# Fitting a nanobody to a Methylopila deaminase-reductase domain

How can a binder cover hydrophobic side chains set among acidic loops? Burying a nonpolar surface is favorable, but taking water from a carboxylate is costly unless another partner replaces it. This site on a bacterial bifunctional deaminase-reductase C-terminal domain-containing protein from Methylopila poses that problem.

All structures and outcomes here come from computation, not experiment.

Target: MPHIIYYAATSLDGRLAGPGDALAFLEALADPESYGDDAFEPFFDTVDAIVMGAKTFAVLQAAILADEADGWPYGDRRTIVMTRKDRIAPMAGAEVEAFAGTPRELAEALDAAGSGRVWLAGGGRLAGAFFDDDLVDEIVLTLVPTILGEGPALAEGSGIPLRDFGLKGATQGANSVALRYVRLR

Starting nanobody: EVQLVESGGGLVQAGGSLRLSCAASGFTVSLKNPTWYRQAPGKEREWVAAIRQPVYIFYADSVKGRFTISRDNSKNTVYLQMNSLKPEDTAVYYCNVRYYDSSNNRRNYWGQGTQVTVSS

Predicted starting complex, target first:
């Protein structure tokens, strides 16, 4: 089975975004020196495949197009979009594919393909489904120093079983902290 | 070795526009966490625009709505489009990238800067 890492940033109250998927709060609050997720590059260099939900992919695609970038920021790193749709909109330079199965089915397919380390990029509903199947081995979480009160949660779903994680590291920035938790099995 | 080279500065009248470029070598084209800074004579260096992975973008209040940061992964280059320039935008503009070196130490890499002068 692949090693699946949920790598994300949230507000202090566990929100991935504001109401309506708004990311404007990052702009208003973050000094880039204070927010800086400098740990992402070393993490990403270890990643064999990326998994995200359809909504997360759409938000990312729209943000990239609005910034007039030529292409996908993750190069040819295999990216799976969890969706029931037959196809997804292509991105130039991206290795993106749709997958209509369950999280467990995807994990089995990735294992068979030799993908050792997988970045679960979100969002909260997809992450909740991965937690429900006990597929997440590691959580890396950056806490942004604000409260949102509403918006998409870090993990969403009903009846997700309690899953124990052990704290393996904490890295303090100026006004943020990055936490690393590993699944206790 | 990591190198950052800024270009595109110059003299421009108030209300005008300039596009700054930061060409990078020695690391991947995605330019992990680039930041544009500026330093006016006698002042502390201040950030003006930044990209943070995966696609987060930040602007200082003084430049919001006038400046746009972007990147071109195929050219390994970051841009700063500066519109509606004001005399207070006069400064040396620097490109900065935070990077983990081969010994896994966090480093800050700076270009040599490009001068922007906005006349009234």
């Amino acid at each position: 089975m692949p090693h699946i890492i949920y790598y994300a940033a949230t507000s202090l109250d566990g929100r991935l975004a504001g109401p309506g998927d708004a990311l404007a709060f990052l702009e208003a609050l973050a000094d880039p020196e204070s927010y800086g997720d400098d740990a992402f590059e070393p993490f990403f260099d270890t990643v064999d495949a990326i998994v995200m939900g359809a909504k997360t992919f759409a938000v990312l695609q729209a943000a990239i197009l609005a910034d007039e970038a030529d292409g996908w920021p993750y190069g040819d790193r295999r990216t799976i979009v969890m969706t029931r749709k037959d196809r997804i909109a292509p991105m130039a330079g991206a290795e993106v594919e749709a997958f209509a199965g369950t999280p467990r089915e995807l994990a089995e397919a990735l294992d068979a393909a030799g993908s050792g380390r997988v970045w679960l990029a979100g969002g909260g509903r997809l992450a909740g489904a991965f937690f429900d199947d006990d597929l997440v081995d590691e959580i890396v979480l950056t806490l942004v120093p604000t409260i949102l009160g509403e918006g998409p949660a870090l993990a969403e779903g009903s009846g997700i079983p309690l899953r124990d994680f052990g704290l393996k590291g904490a890295t303090q920035g100026a006004n943020s902290v990055a936490l690393r938790y590993v699944r206790l099995r | 070795e990591v190198q950052l080279v800024e270009s595109g500065g110059g003299l421009v009248q108030a209300g005008g526009s300039l596009r700054l470029s930061c060409a990078a070598s020695g690391f991947t084209v995605s330019l992990k966490n680039p930041t544009w800074y500026r330093q006016a004579p006698g002042k502390e260096r201040e950030w003006v625009a930044a990209i943070r992975q995966p696609v987060y973008i930040f602007y200082a209040d003084s430049v919001k709505g006038r400046f746009t940061i972007s990147r071109d992964n195929s050219k390994n280059t970051v841009y700063l489009q500066m519109n509606s320039l004001k005399p207070e935008d006069t400064a040396v503009y620097y490109c900065n990238v935070r990077y983990y070196d081969s010994s896994n130490n966090r480093r800050n890499y700076w270009g040599q800067g490009t001068q922007v002068t906005v006349s009234s």

Numbering is sequential along each chain, with no antibody scheme. Residues belong to the binder unless marked as the target's. Each design is compared with the parent sequence, the best so far.

## The CDR1 loop

Problem: The starting nanobody has no reliable placement, so N33 has no known partners. Is the N33->D design predicted to bind less well?

Solution: No, about as well. Its placement remains uncertain, and N33 stays.

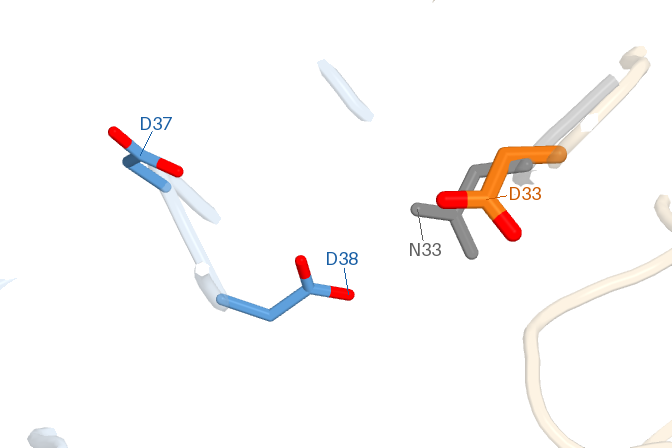
N33->D near target D37 and D38, with the old side chain gray, the new one orange and target residues blue. Dashes in these pictures mark polar contacts in a single prediction; the text counts only contacts that most of the models share.

Problem: The partners of neighboring K32 are also unknown. Would you estimate that K32->N strengthens, weakens or preserves binding?

Solution: It strengthens binding greatly, by this estimate. The nanobody settles into place, with N32 hydrogen-bonding to target E41. A short amide apparently fits better than lysine, despite lysine's complementary charge. This becomes the parent sequence.

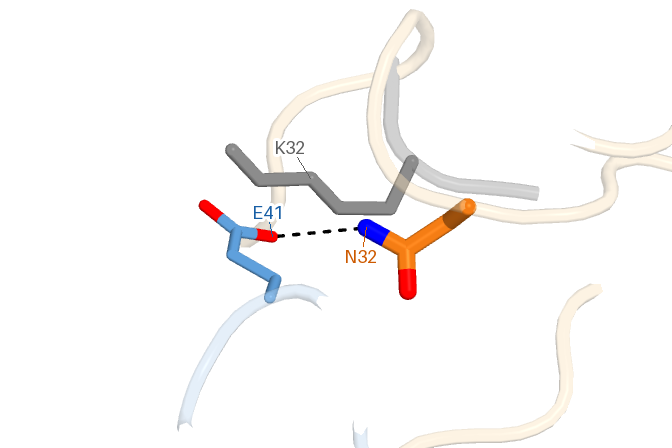
K32->N near target E41.

Problem: L31 nestles against target F40, E41, F44 and Y74. Does L31->M lose predicted affinity?

Solution: Yes, a great deal, and no dependable pose remains. This aromatic cluster may prefer branched leucine to flexible methionine.

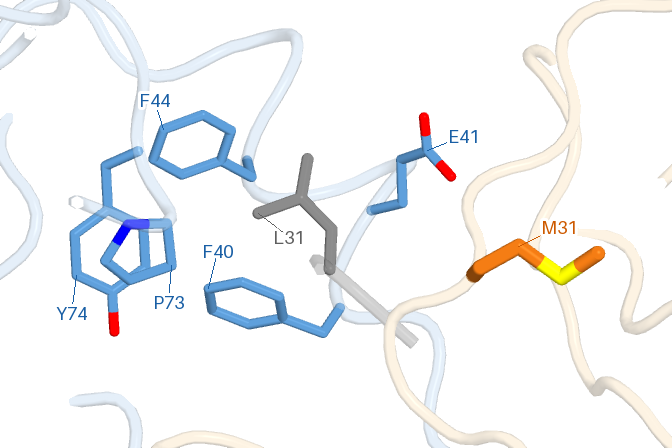
L31->M laid onto the parent's pose, near target F40, F44 and Y74.

Problem: L31->R puts a charge at that same position, beside target E41 and the aromatic rings. Should it bind less well than the parent sequence?

Solution: Yes, far less well in the prediction, with no clear placement. Burying arginine probably costs more than a nearby acid repays.

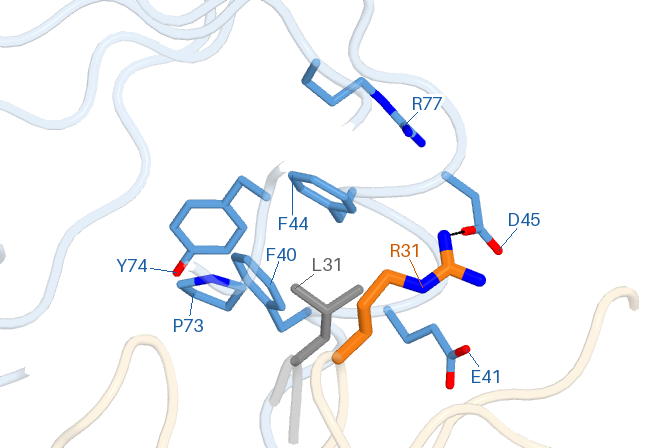
L31->R near target F40, E41, F44 and Y74.

Problem: L31 meets the target's aromatic cluster, and N32 bonds to target E41. What is your estimate for L31->G with N32->K?

Solution: Predicted binding weakens sharply, and the pose becomes uncertain. Restoring lysine undoes the earlier gain, so glycine's own effect is unclear.

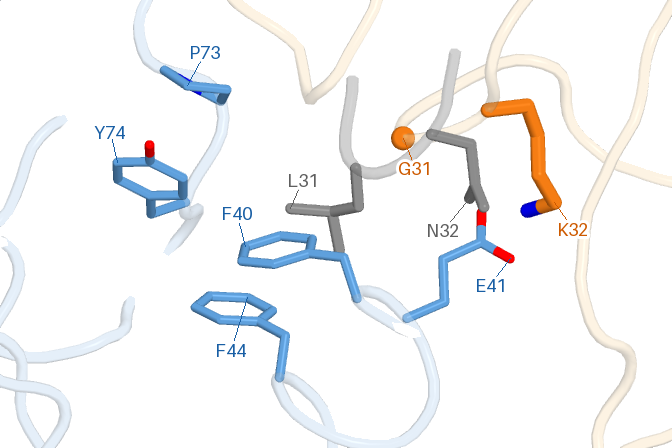
L31->G and N32->K near target F40, E41 and F44.

## CDR2 and CDR3

Problem: R52 in CDR2 touches target L29, and Y99 in CDR3 touches target E41. Does R52->L with Y99->L lose predicted affinity?

Solution: No, it gains predicted affinity. L52 meets target L26, L29 and A30, while L99 has no consistent partner. Leucine plausibly suits that nonpolar patch, but neither replacement is tested alone. Both carry forward.

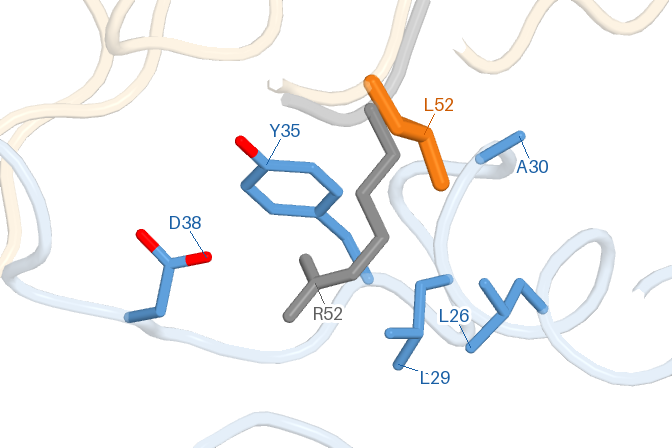
R52->L near target L26, L29 and A30.

Problem: R98 lies against target P32 and hydrogen-bonds to its backbone. Is R98->L expected to bind less well?

Solution: No, about as well. L98 only grazes target P32, while framework Y37 gains a hydrogen bond to target D31, perhaps compensating. R98 stays.

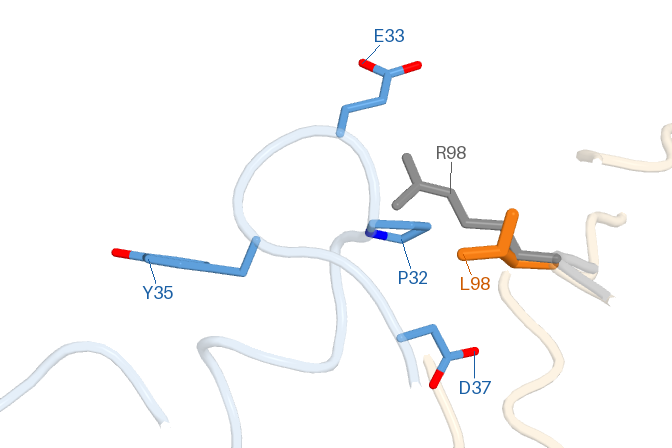
R98->L near target P32 and E33.

Problem: F58 in CDR2 covers target A24, L26, E27 and A30. Would F58->L strengthen, weaken or preserve binding?

Solution: It strengthens predicted binding. L58 contacts target L26 and P32, L52 shifts toward target Y35, and N33 gains a hydrogen bond to the backbone of target D37. The smaller side chain seems to let the interface reseat. L58 joins the parent sequence.

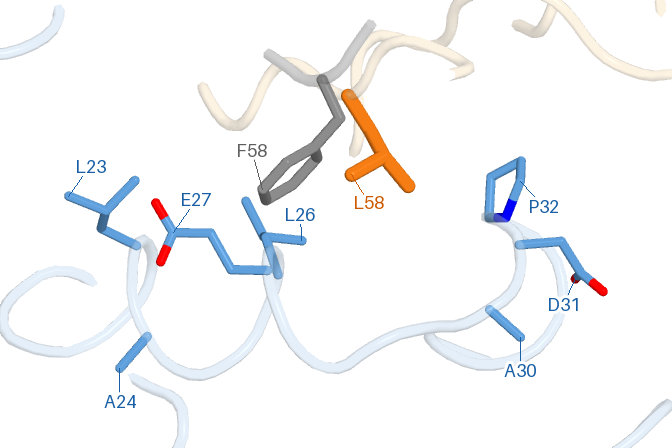
F58->L near target L26, A30 and P32.

Problem: Y56 spans target P19, A22, L26 and Y35, while R98 now touches target E33 and forms a salt bridge with target D38. Does Y56->V with R98->Y lose affinity?

Solution: Yes, the computed loss is large. V56 reaches only target L26. Y98 meets target P32, E33 and Y35, but the salt bridge disappears, as do Q53's hydrogen bonds. Lost coverage, lost charge or both may be responsible.

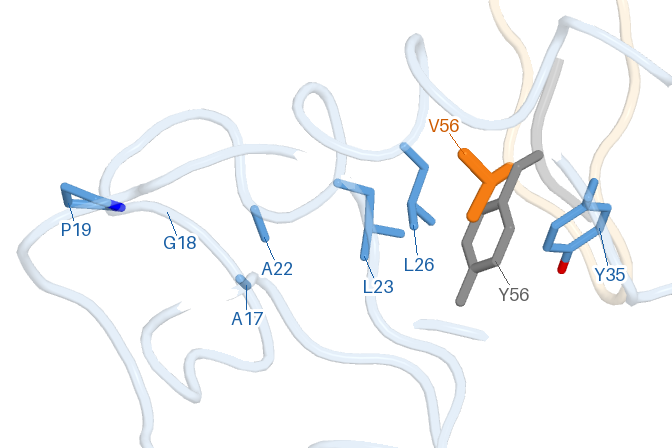
Y56->V near target P19, A22, L26 and Y35.

## Along the target's acidic stretch

Problem: In CDR1, F27 brushes target E41, while N33 touches target Y35 and bonds to the backbone of target D37. Should F27->K with N33->V bind less well?

Solution: Yes, far less well as modelled, with no settled pose. Valine lacks asparagine's hydrogen-bonding amide, though either replacement could be the cause.

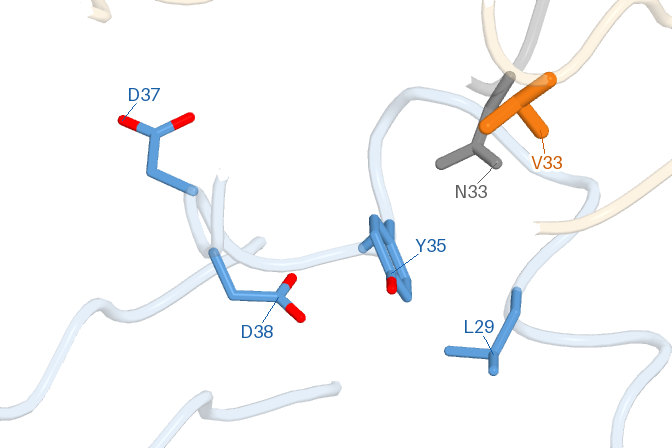
N33->V near target Y35 and D37.

Problem: N32 bonds to target E41, and R106 in CDR3 forms salt bridges with target E33 and D38. What do you expect from N32->D with R106->D?

Solution: Predicted binding weakens greatly, and placement becomes unreliable. Both replacements aim acids at acids, suggesting repulsion, but their shares cannot be separated.

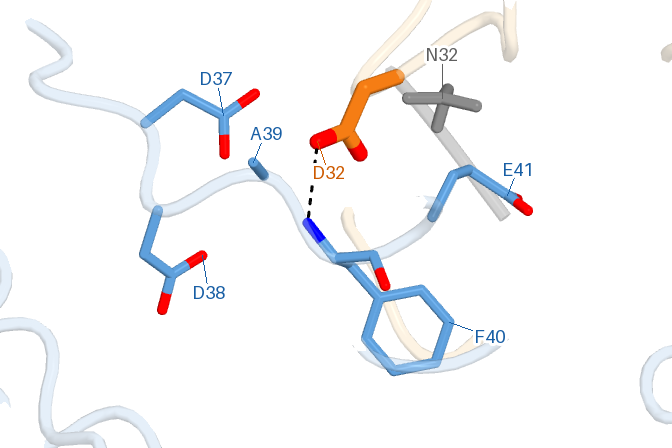
N32->D near target D38 and E41.

Problem: Q53 in CDR2 hydrogen-bonds to target Y35 and D37 and touches target F40, while N32 engages target E41. Does N32->K with Q53->Y lose affinity?

Solution: Yes, predicted affinity falls steeply, leaving no trustworthy pose. K32 has already fared poorly and may suffice to explain this, so tyrosine's effect remains unknown.

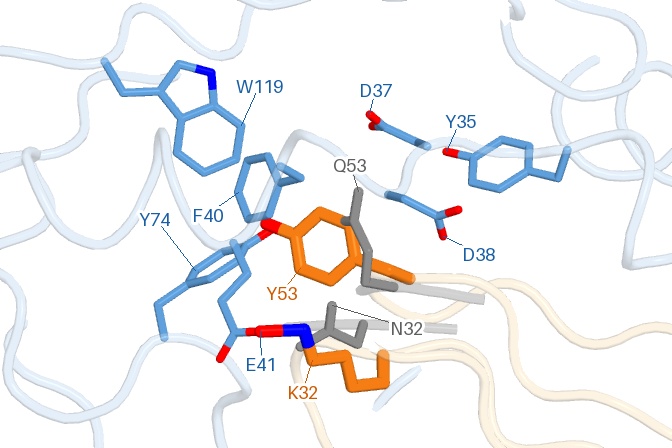
Q53->Y and N32->K near target Y35, D37, F40 and E41.

Problem: T28 in CDR1 hydrogen-bonds to target E41 through both backbone and side chain. Is T28->K predicted to bind less well?

Solution: No, about equally well. K28 keeps the backbone bond and rests against target E41, so the hydroxyl appears dispensable. T28 stays.

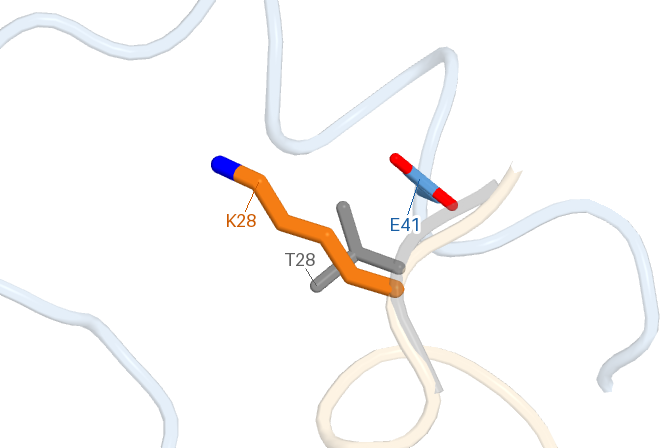
T28->K near target E41.

Problem: N33 contacts target Y35 and the backbone of target D37. Would N33->L alone strengthen, weaken or preserve binding?

Solution: It weakens binding severely, by this estimate, and no clear pose emerges. Together with the valine design, this suggests a need for a small polar group. The aspartate result says little, since its parent already lacks a reliable pose.

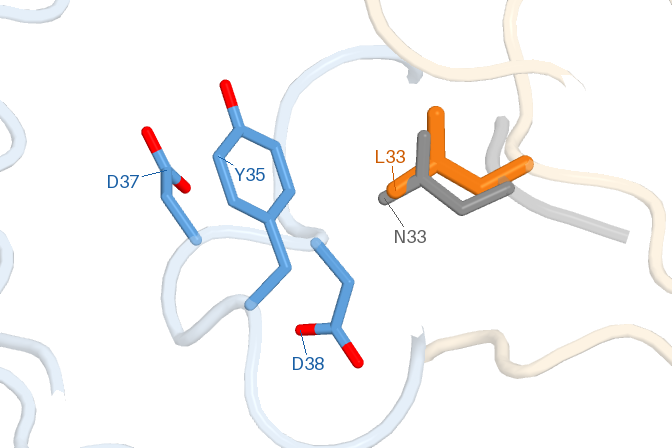
N33->L near target Y35, D37 and D38.

## The nonpolar face of CDR2

Problem: I57 only skims target L26 and E68. Does I57->N lose affinity?

Solution: No, predicted affinity is roughly preserved. N57 lightly brushes target L23, E27 and D67, suggesting a tolerant edge position. I57 stays.

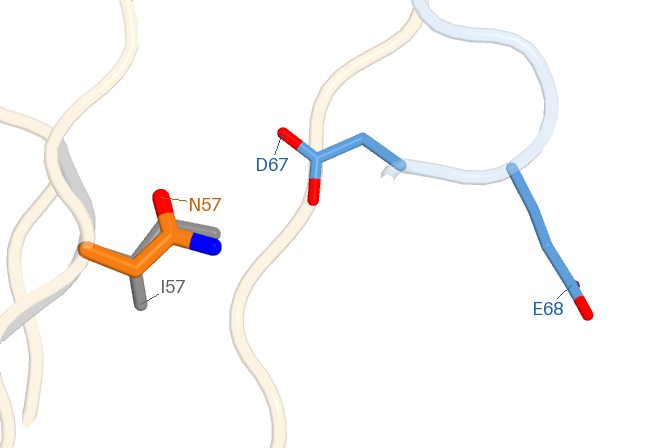
I57->N near target D67 and E68.

Problem: L52 rests on target P32 and Y35. Should L52->I bind less well?

Solution: No, about as well in the model. I52 keeps both partners and adds target L26, perhaps offsetting contacts that N33, Q53 and Y56 lose with target Y35. L52 stays.

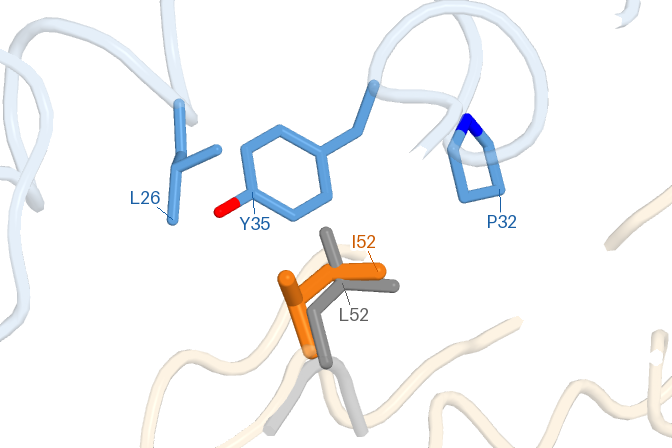
L52->I near target L26, P32 and Y35.

Problem: L58 meets target L26 and P32, while N108 in CDR3 scarcely reaches target E33. What is your estimate for L58->F with N108->T?

Solution: Binding weakens, by this estimate. F58 resumes its former contacts, N33 loses its bond to target D37, and T108 has no lasting partner. This mirrors the isolated F58->L result, making the ring the likelier cause.

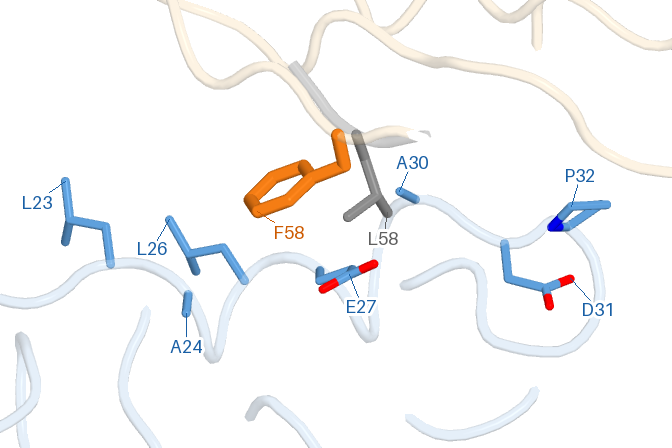
L58->F near target A24, L26, E27 and A30.

Problem: P54 sits against target L60, P73 and Y74. Does P54->I lose affinity?

Solution: Yes, predicted affinity drops. I54 trades target L60 for target F40, and Q53 loses its bonds to target Y35 and D37. Proline's rigidity probably holds its neighbor in position.

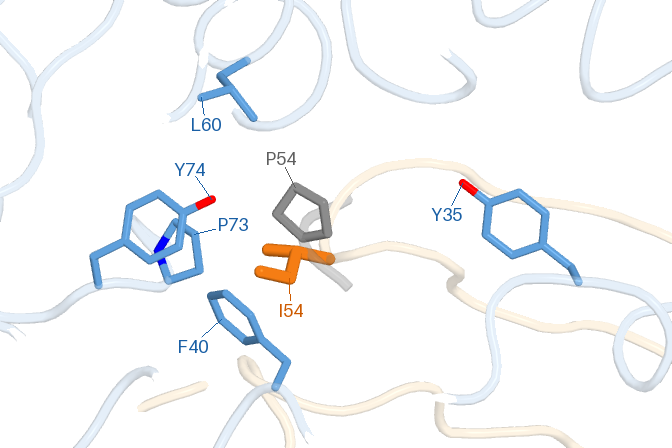
P54->I near target F40, L60, P73 and Y74.

## The whole interface

The best design carries K32->N, R52->L, F58->L and Y99->L. It has a confidently modelled interface and is predicted to bind far better than the starting nanobody.

Final sequence: EVQLVESGGGLVQAGGSLRLSCAASGFTVSLNNPTWYRQAPGKEREWVAAILQPVYILYADSVKGRFTISRDNSKNTVYLQMNSLKPEDTAVYYCNVRLYDSSNNRRNYWGQGTQVTVSS

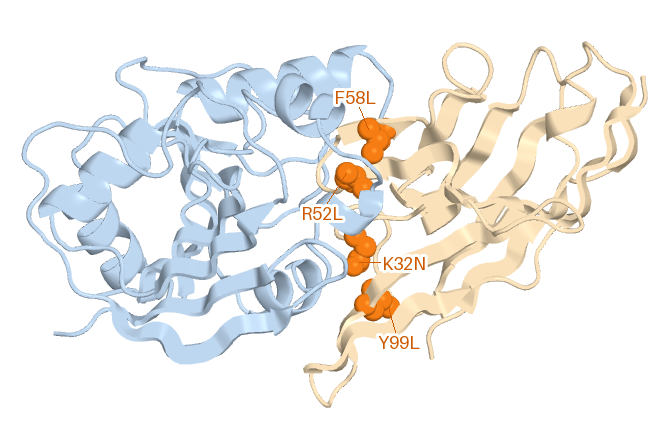
The final complex, with the target pale blue, the binder pale orange and side chains that differ from the start as orange spheres.

In CDR1, the predictions favor leucine at 31 against the target's aromatic cluster, followed by small neutral amides at 32 and 33 for target E41 and the backbone of target D37. In CDR2, they favor a branched aliphatic residue at 52, proline at 54 and leucine at 58. Q53's hydrogen bonds, Y56's broad ring and the salt bridges of R106 also look worth keeping, although that evidence comes from paired replacements. Positions 28 and 57 appear more forgiving.

The predictions argue against methionine or arginine at 31, lysine at 32, nonpolar residues at 33, isoleucine at 54, phenylalanine at 58, and acids placed together at 32 and 106.